# A nanobody interface with an Fe-S cluster formation protein from Cytophaga

Target sequence: MPAFHQSILPLSITQLALNQIAFIKATKNIPEGYGLRVGVRGSGCSGTSFVLGFDQKKDGDNEYLVEGLPVYIEKKHVLYVAGVELDYEDSEEVTGFIFNTDAPA

Starting nanobody, numbered sequentially along the chain: QVQLQESGGGLVQAGGSLRLSCAVSGIIISDYNMYWYRQAPGKQRELVAIILRDGRTYYADSAKGRFTISRDNTKNTVYLQMDNLKPEDTAVYYCNAKVGGVEYWGQGTQVTVSS

The two are predicted to dock like this:
């Protein structure tokens, strides 16, 4: 399906990350109707910490749908996650979700 | 070496307009997300506007409808058009880029809005 939507996801999520999110949702008994929450902590200064979790939609969220996965982002956090790439790494040195904020591949 | 240099700040009456420029060297700006921040006296630096590599733009609530971020790729320059300025917009404005995990900042340009 062409990606012409009014509610364009402000960050990108790689297929590796989507696959891992789906795996976790299926194996950790995440309730049906929960989606992925993407947010930030410690905003304002030079450091921004990204957070991920499974959650229900709450007041103040924007809601997106990414390959059947609901994604919730607080409206106040949208500015800080815009242009970020959520990836997943599974190497001997690093295992986990990675937020990339820099230059093209 | 990535370098960013802001210009275009100054003193302006409330309701007025200014256009800030950020001249960039060491990278091609269309390959990166580019950011404007500001820092008012006694306050933390805050993000004001973003232009993504693909041209999409995002704004802080305080800037929406009044500020416009843009770029001219032939001049390798990012702009912040600020309209309907208010005294609370008084701050030093900084251009920023993140390249290879490193944040680069300009030295800033002072914007002062008198009532």
């Amino acid at each position: 399906m062409p990606a012409f939507h009014q509610s364009i996801l402000p960050l990108s999520i790689t297929q590796l990350a989507l696959n891992q999110i789906a795996f976790i949702k299926a194996t950790k008994n995440i309730p049906e109707g929960y989606g992925l929450r993407v947010g930030v902590r410690g905003s304002g200064c030079s450091g921004t910490s990204f957070v991920l979790g499974f959650d229900q939609k709450k007041d103040g969220d924007n809601e997106y749908l990414v390959e059947g996965l609901p994604v919730y982002i607080e409206k106040k956090h949208v500015l800080y996650v815009a242009g970020v790439e959520l990836d997943y790494e599974d190497s001997e040195e690093v295992t986990g979700f990675i937020f990339n904020t820099d230059a093209p591949a | 070496q990535v370098q960013l240099q802001e210009s275009g700040g100054g003193l302006v009456q409330a309701g007025g307009s200014l256009r800030l420029s950020c001249a960039v060297s060491g990278i091609i700006i269309s390959d990166y997300n580019m950011y404007w921040y500001r820092q008012a006296p006694g306050k933390q630096r805050e993000l004001v506007a973003i232009i993504l590599r693909d041209g999409r733009t995002y704004y802080a609530d305080s800037a929406k409808g009044r500020f416009t971020i843009s770029r001219d790729n032939t001049k390798n320059t990012v702009y912040l058009q600020m309209d309907n300025l208010k005294p609370e917009d008084t701050a030093v404005y900084y251009c920023n880029a993140k390249v290879g995990g490193v944040e680069y900042w300009g030295q800033g340009t002072q914007v002062t809005v008198s009532s």

All structures and outcomes here are computed predictions, and none was measured in a laboratory.

## The backbone from Leu79 to Gly83

Step 1 changed the nanobody by Asn33→His in CDR1, Ile50→Lys in CDR2 and Lys98→Arg in CDR3. Taken alone, this variant was predicted to bind more tightly than the starting design, and it became the running best. Ile50 had only rested against target Leu79, whereas Lys50 also reached Ala82 and hydrogen-bonded to the backbone of Leu79, Tyr80 and Ala82. A target helix ends here, and its carbonyls plausibly suit an ammonium group. His33 kept the hydrogen bond to target Gly83 and added packing, while position 98 loosened its contact with target Thr101.

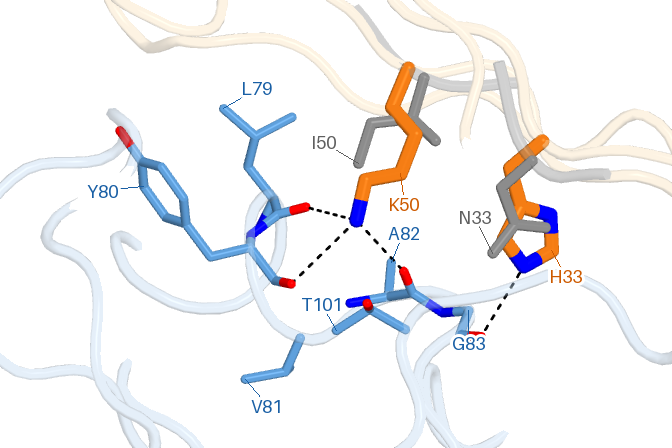
Ile50→Lys and Asn33→His near target Leu79 to Gly83 and Thr101, with old side chains gray, new ones orange and target residues blue. In every panel, a dashed line is a polar contact in that particular model; a bond that most other predictions lack is treated as absent in the text.

In step 2, His33→Tyr, Lys50→Ile and Arg98→Gln were judged against the running best to confer greatly diminished predicted binding. The variant could not be placed reliably on the target. Isoleucine cannot donate the hydrogen bonds of Lys50, and tyrosine may be too large beside target Gly83.

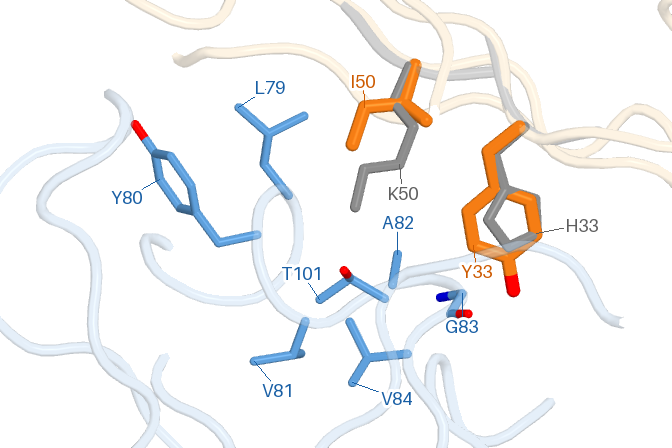
His33→Tyr and Lys50→Ile, laid onto the earlier pose, near target Leu79 to Val84.

For step 3, Tyr35→Phe, Leu52→Gly and Arg98→Tyr, the predicted binding verdict was strongly unfavorable, with no dependable pose. Tyr35 and Arg98 had only grazed the target's C-terminal loop, but Leu52 in CDR2 had covered target Ala82 and Gly83. Glycine offers no side chain to bury against these small residues.

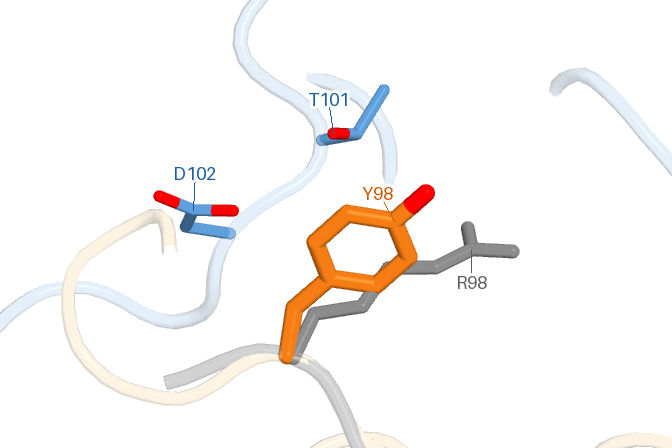
Arg98→Tyr, laid onto the earlier pose, beside target Thr101 and Asp102.

Step 4 combined Leu52→Gly with Tyr59→Gln and Gly100→Ser. Predicted target engagement was much reduced relative to the running best, and the pose was again uncertain. Tyr59 and Gly100 had lain only loosely against target Leu79 and Asp102, respectively, so the recurring loss of Leu52 was the likeliest cause.

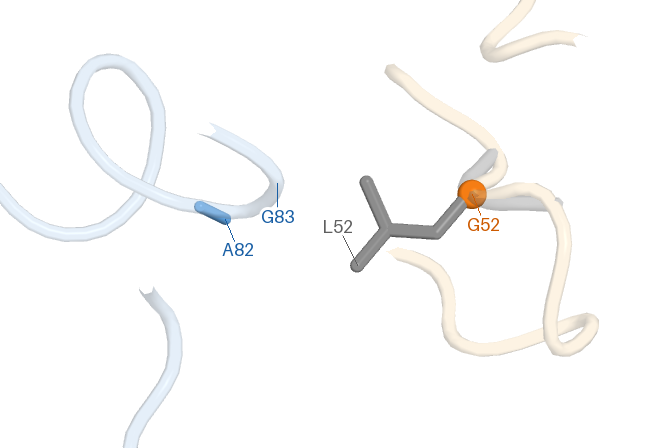
Leu52→Gly, laid onto the earlier pose, beside target Ala82 and Gly83.

## The nonpolar surface around Val78 and Ala82

The step 5 variant, with Tyr35→Leu, Lys50→Arg and Tyr58→His, was expected to bind far less tightly than the running best and found no settled position. Arginine keeps the charge of Lys50, but its broad guanidinium may fit the backbone site poorly. Histidine is also smaller and more polar than Tyr58, which had covered target Val78, Leu79 and Ala82.

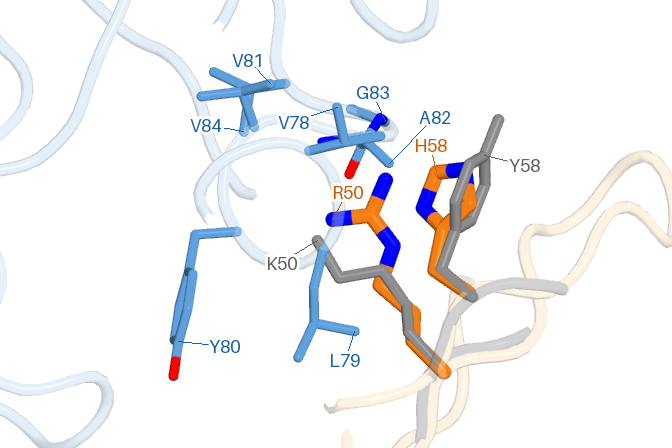
Lys50→Arg and Tyr58→His, laid onto the earlier pose, near target Val78 to Val84.

Step 6 introduced Lys50→Gln, Arg53→Phe and Tyr58→Val, all in CDR2, which conferred much weaker predicted binding than the running best. No trustworthy complex emerged. Glutamine can donate hydrogen bonds but lacks lysine's charge and reach, valine has much less surface than tyrosine, and Arg53 had been in contact with target Pro104. Any of these changes could have mattered.

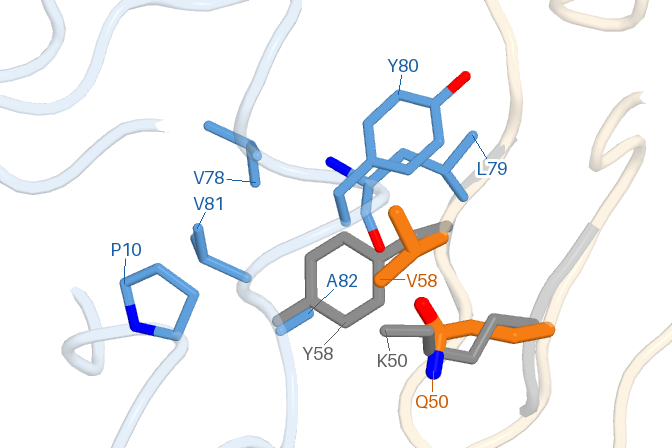
Lys50→Gln and Tyr58→Val, laid onto the earlier pose, near target Pro10 and Val78 to Ala82.

Looking at Tyr35→Phe, Arg53→Lys and Tyr58→Gln in step 7, the computed verdict was strongly unfavorable and the pose unresolved. Lys50 remained, so it was not sufficient by itself. The first two changes were conservative, which cast suspicion on the third, a polar amide facing nonpolar target side chains.

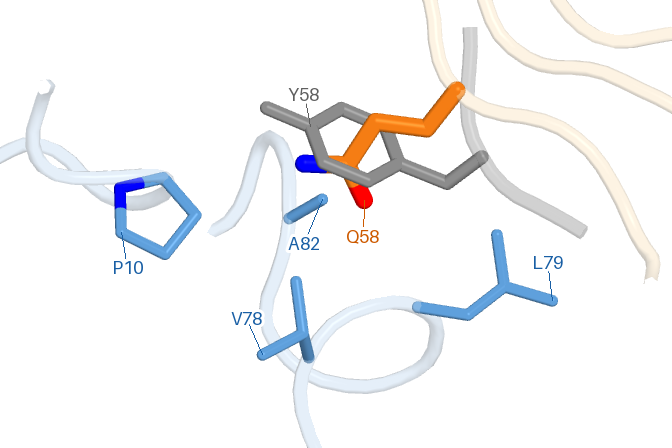
Tyr58→Gln near target Pro10, Val78, Leu79 and Ala82.

In step 8, Tyr32→Leu, Leu52→Phe and Tyr58→Phe left predicted engagement far below that of the running best, without a reliable pose. Tyr32 had lain against target Ala103. Phe58 preserved the ring, whereas Phe52 may have been too bulky for the space leucine filled over target Ala82 and Gly83.

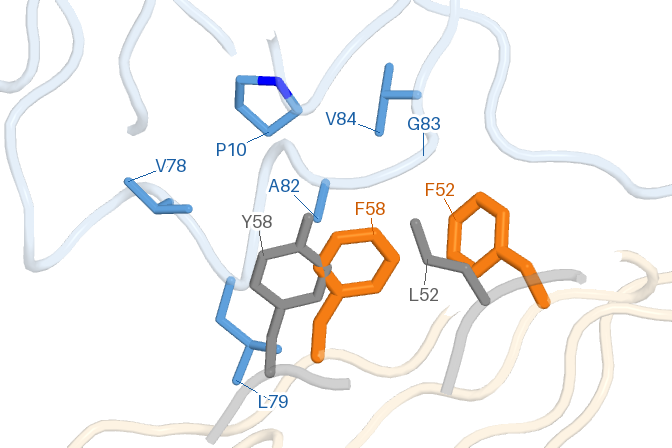
Tyr58→Phe and Leu52→Phe near target Pro10, Val78, Leu79 and Ala82 to Val84.

With Asp31→Phe, Lys50→Trp and Arg98→Leu, the step 9 variant was predicted to bind much less tightly than the running best, and its placement was indeterminate. Asp31 and Arg98 had made only light contacts. A rigid, uncharged indole at position 50 probably could not reproduce lysine's bonding to the target backbone.

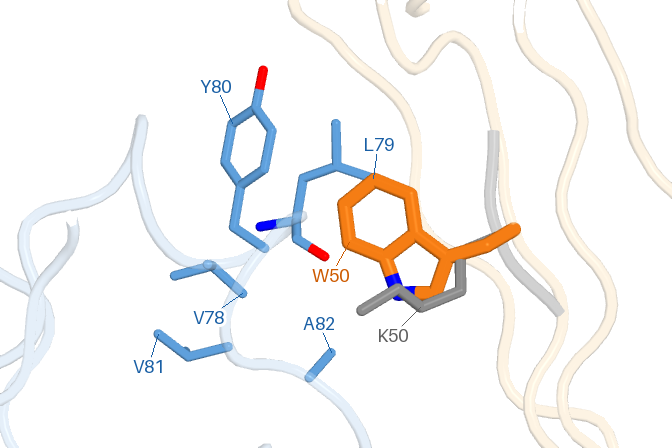
Lys50→Trp, laid onto the earlier pose, near target Val78 to Ala82.

## The rim and the loop from Thr101 to Pro104

Step 10 made Tyr35→Lys, Tyr59→Phe and Gly100→Lys, which conferred improved predicted binding over the running best and were carried forward. The contacts explained little. Lys35 had no persistent partner, Phe59 still brushed target Leu79, and Lys100 only skimmed target Asp102, although their opposite charges might have helped. Elsewhere, Arg53 gained contact with target Ala103, and Lys50 lost its packing against Leu79 but kept its hydrogen bonds.

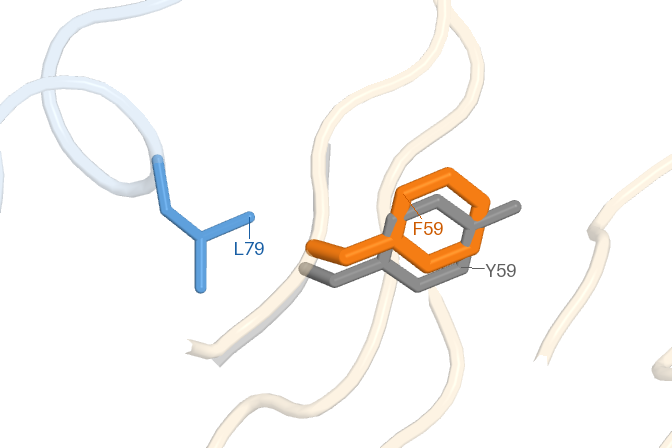
Tyr59→Phe beside target Leu79.

For Asp31→Arg, His33→Asn and Lys50→Ile in step 11, the modelled binding verdict against the new running best was strongly unfavorable. Ile50 lost the backbone hydrogen bonds and scarcely met target Leu79 and Ala82, while Asn33 lost both bonding and packing at target Gly83. Arg31 stayed marginal near target Ala103. The stripped backbone contacts offered the clearest explanation.

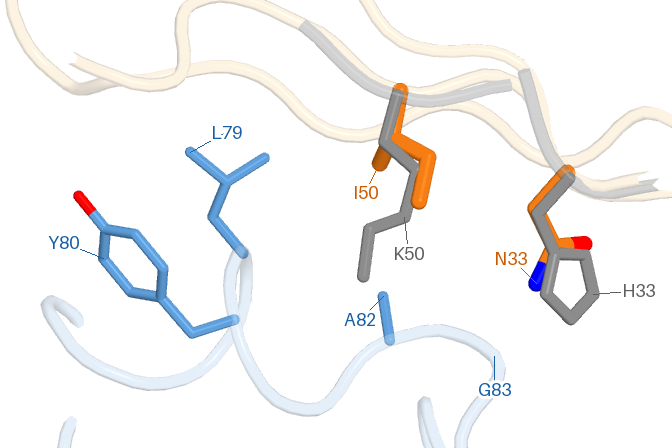
Lys50→Ile and His33→Asn near target Leu79, Tyr80, Ala82 and Gly83.

Step 12 brought Lys50→Ile, Phe59→Tyr and Arg98→Lys, and predicted engagement was reduced relative to the running best. In that design, Arg98 had come to hydrogen-bond with target Thr101 and form a salt bridge with Asp102. Lys98 preserved both, and position 59 remained peripheral. The loss therefore pointed mainly to Ile50, which again gave up the backbone hydrogen bonds.

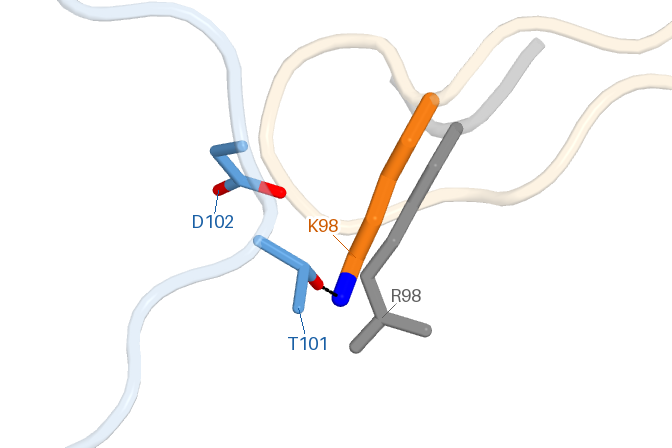
Arg98→Lys beside target Thr101 and Asp102.

The step 13 variant, carrying Arg56→Phe, Tyr58→Phe and Arg98→Asp, was expected to bind less tightly than the running best. Arg56 in CDR2 had rested on target Ile8 and hydrogen-bonded to the Leu9 backbone, but Phe56 made no lasting contact, and position 58 lost target Pro10. Asp98 still bonded to target Thr101 but forfeited the salt bridge, placing like charges near each other. The backbone hydrogen bond to target Asp102 shifted from Gly101 to Lys100.

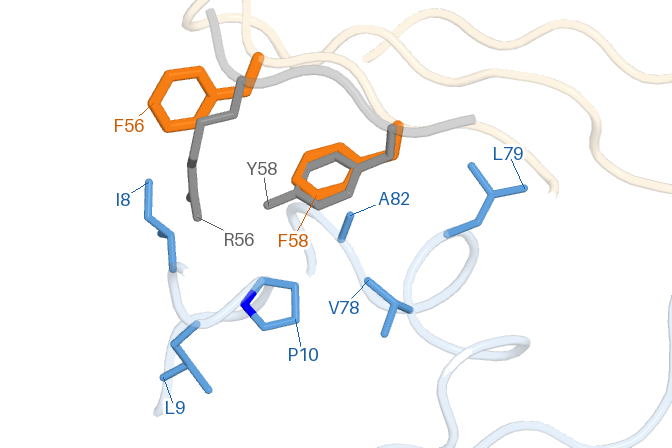
Tyr58→Phe and Arg56→Phe near target Ile8 to Pro10, Val78, Leu79 and Ala82.

Judged against the running best, His33→Asn, Lys50→Ile and Lys100→Arg in step 14 conferred diminished predicted binding. Asn33 kept the hydrogen bond to target Gly83 without histidine's packing, Ile50 made only glancing contacts, and Arg100 was as loosely placed as lysine. The drop was smaller than in step 11, suggesting that Arg31 had added a cost there or that Arg100 compensated here.

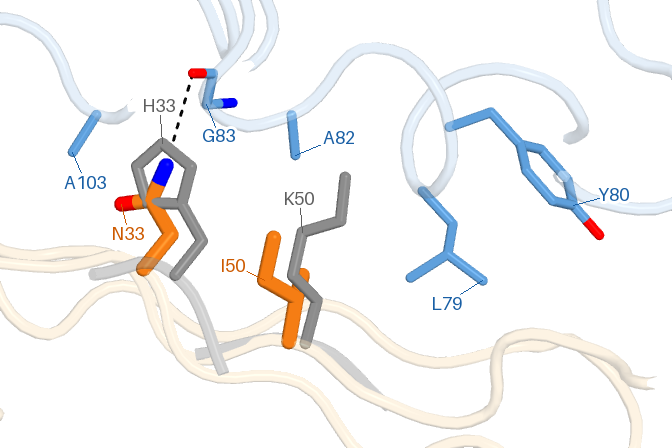
Lys50→Ile and His33→Asn near target Leu79, Tyr80, Ala82, Gly83 and Ala103.

## The flanking loops at Ile8 and Ala103

Looking at Tyr32→Ile, Asp54→Asn and Tyr58→Phe in step 15, the predicted binding verdict was favorable, and this variant became the running best. Phe58 retained contact with target Pro10, Val78, Leu79 and Ala82, so the hydroxyl appeared dispensable. Ile32 touched target Ala103 more lightly than tyrosine had, and position 54 still had no regular partner. Arg56 gained a hydrogen bond to the target's Ile8 backbone, but the improvement could not be assigned to any one change.

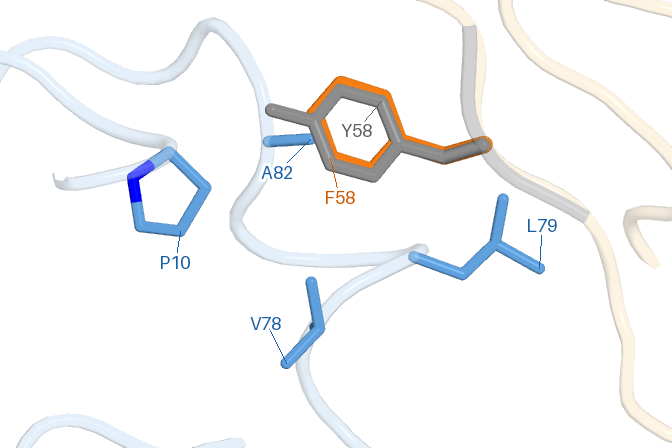
Tyr58→Phe near target Pro10, Val78, Leu79 and Ala82.

In step 16, Ile32→Leu, Leu52→Asp and Arg98→Leu sharply reduced predicted engagement relative to the running best, leaving no credible pose. Position 32 had been peripheral. Asp52 put a charge where leucine had covered target Ala82 and Gly83, and Leu98 could supply neither the hydrogen bond to target Thr101 nor the salt bridge to Asp102.

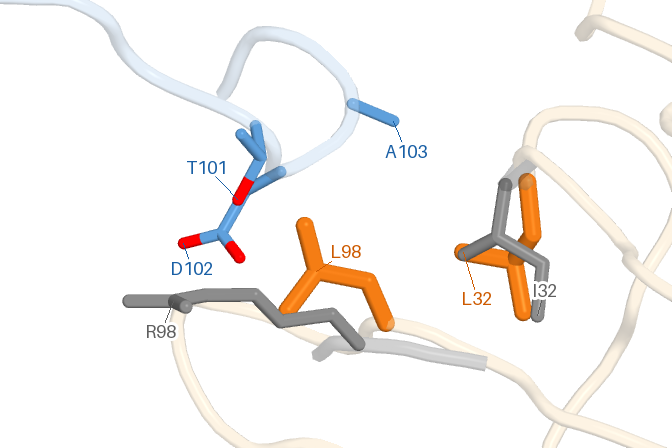
Arg98→Leu and Ile32→Leu, laid onto the earlier pose, near target Thr101 to Ala103.

Step 17 applied Asp31→Arg, His33→Asn and Lys50→Ile to the current running best, and the variant was predicted to bind far less tightly. Ile50 met target Leu79 and Ile32 settled against Ala103, while Arg31 only brushed the C-terminal loop. These contacts apparently could not replace the backbone hydrogen bonds lost at positions 33 and 50.

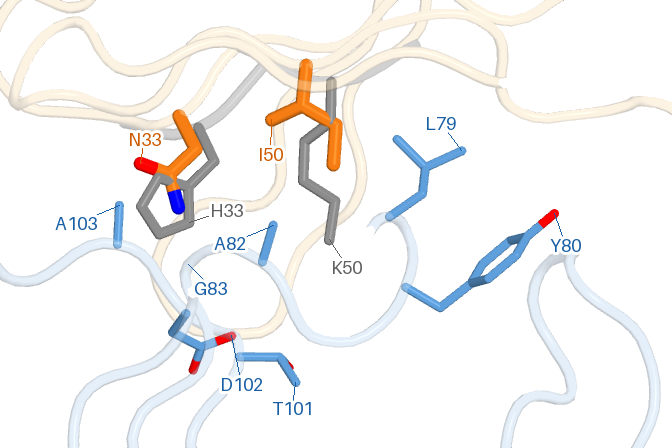
Lys50→Ile and His33→Asn near target Leu79, Tyr80, Ala82, Gly83 and Thr101 to Ala103.

In step 18, Arg56→Val, Phe59→Leu and Val99→Lys conferred greatly diminished predicted binding against the running best. Val56 lost all sustained contact with target Ile8 and Leu9, presumably lacking arginine's reach and donor groups. Leu59 and Lys99 stayed marginal, and a new backbone hydrogen bond from Lys100 to target Asp102 did not make up the difference.

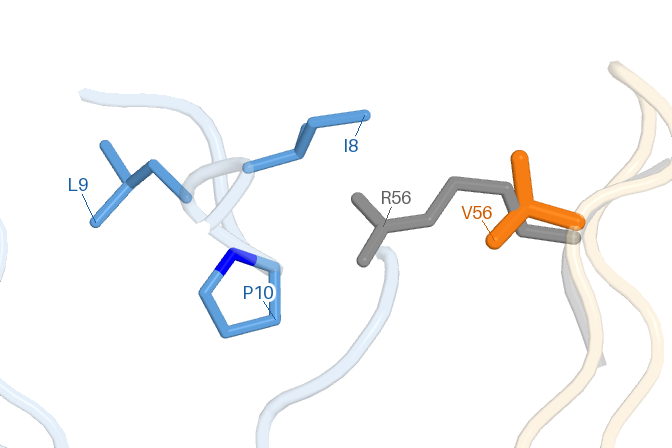
Arg56→Val near target Ile8, Leu9 and Pro10.

## The whole interface

The best design overall came from step 15 and accumulated the changes of steps 1, 10 and 15. It was predicted to bind far better than the starting nanobody, with a confidently modelled interface.

Its sequence was: QVQLQESGGGLVQAGGSLRLSCAVSGIIISDIHMKWYRQAPGKQRELVAKILRNGRTFFADSAKGRFTISRDNTKNTVYLQMDNLKPEDTAVYYCNARVKGVEYWGQGTQVTVSS

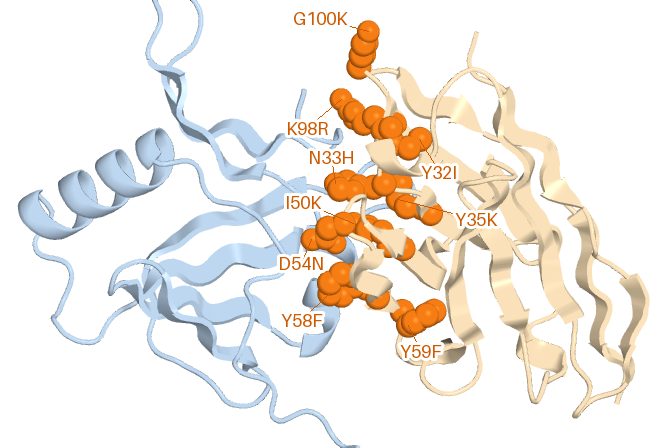
The whole final complex, with the target pale blue, the binder pale orange and side chains differing from the start as orange spheres.

Because changes always came in groups, the preferences at single positions remain inferences. The predictions favor hydrogen-bond donors that reach the target's exposed backbone: Lys50 for Leu79, Tyr80 and Ala82, His33 for Gly83, and Arg56 for Ile8 and Leu9. They also favor a positive side chain at binder position 98, facing target Thr101 and Asp102.

Around these polar contacts, the predictions favor well-sized nonpolar groups, with Leu52 over target Ala82 and Gly83, and phenylalanine or tyrosine at position 58 over Pro10, Val78, Leu79 and Ala82. Framework residues Leu47, against target Leu79 and Tyr80, and Tyr37, against Cys45, also contributed contacts but were never varied. The predictions argue against replacing Lys50, even with arginine, and against glycine, aspartate or phenylalanine at position 52. They likewise disfavor nonpolar residues at 56, small or polar replacements for the ring at 58, and loss of the positive charge at 98.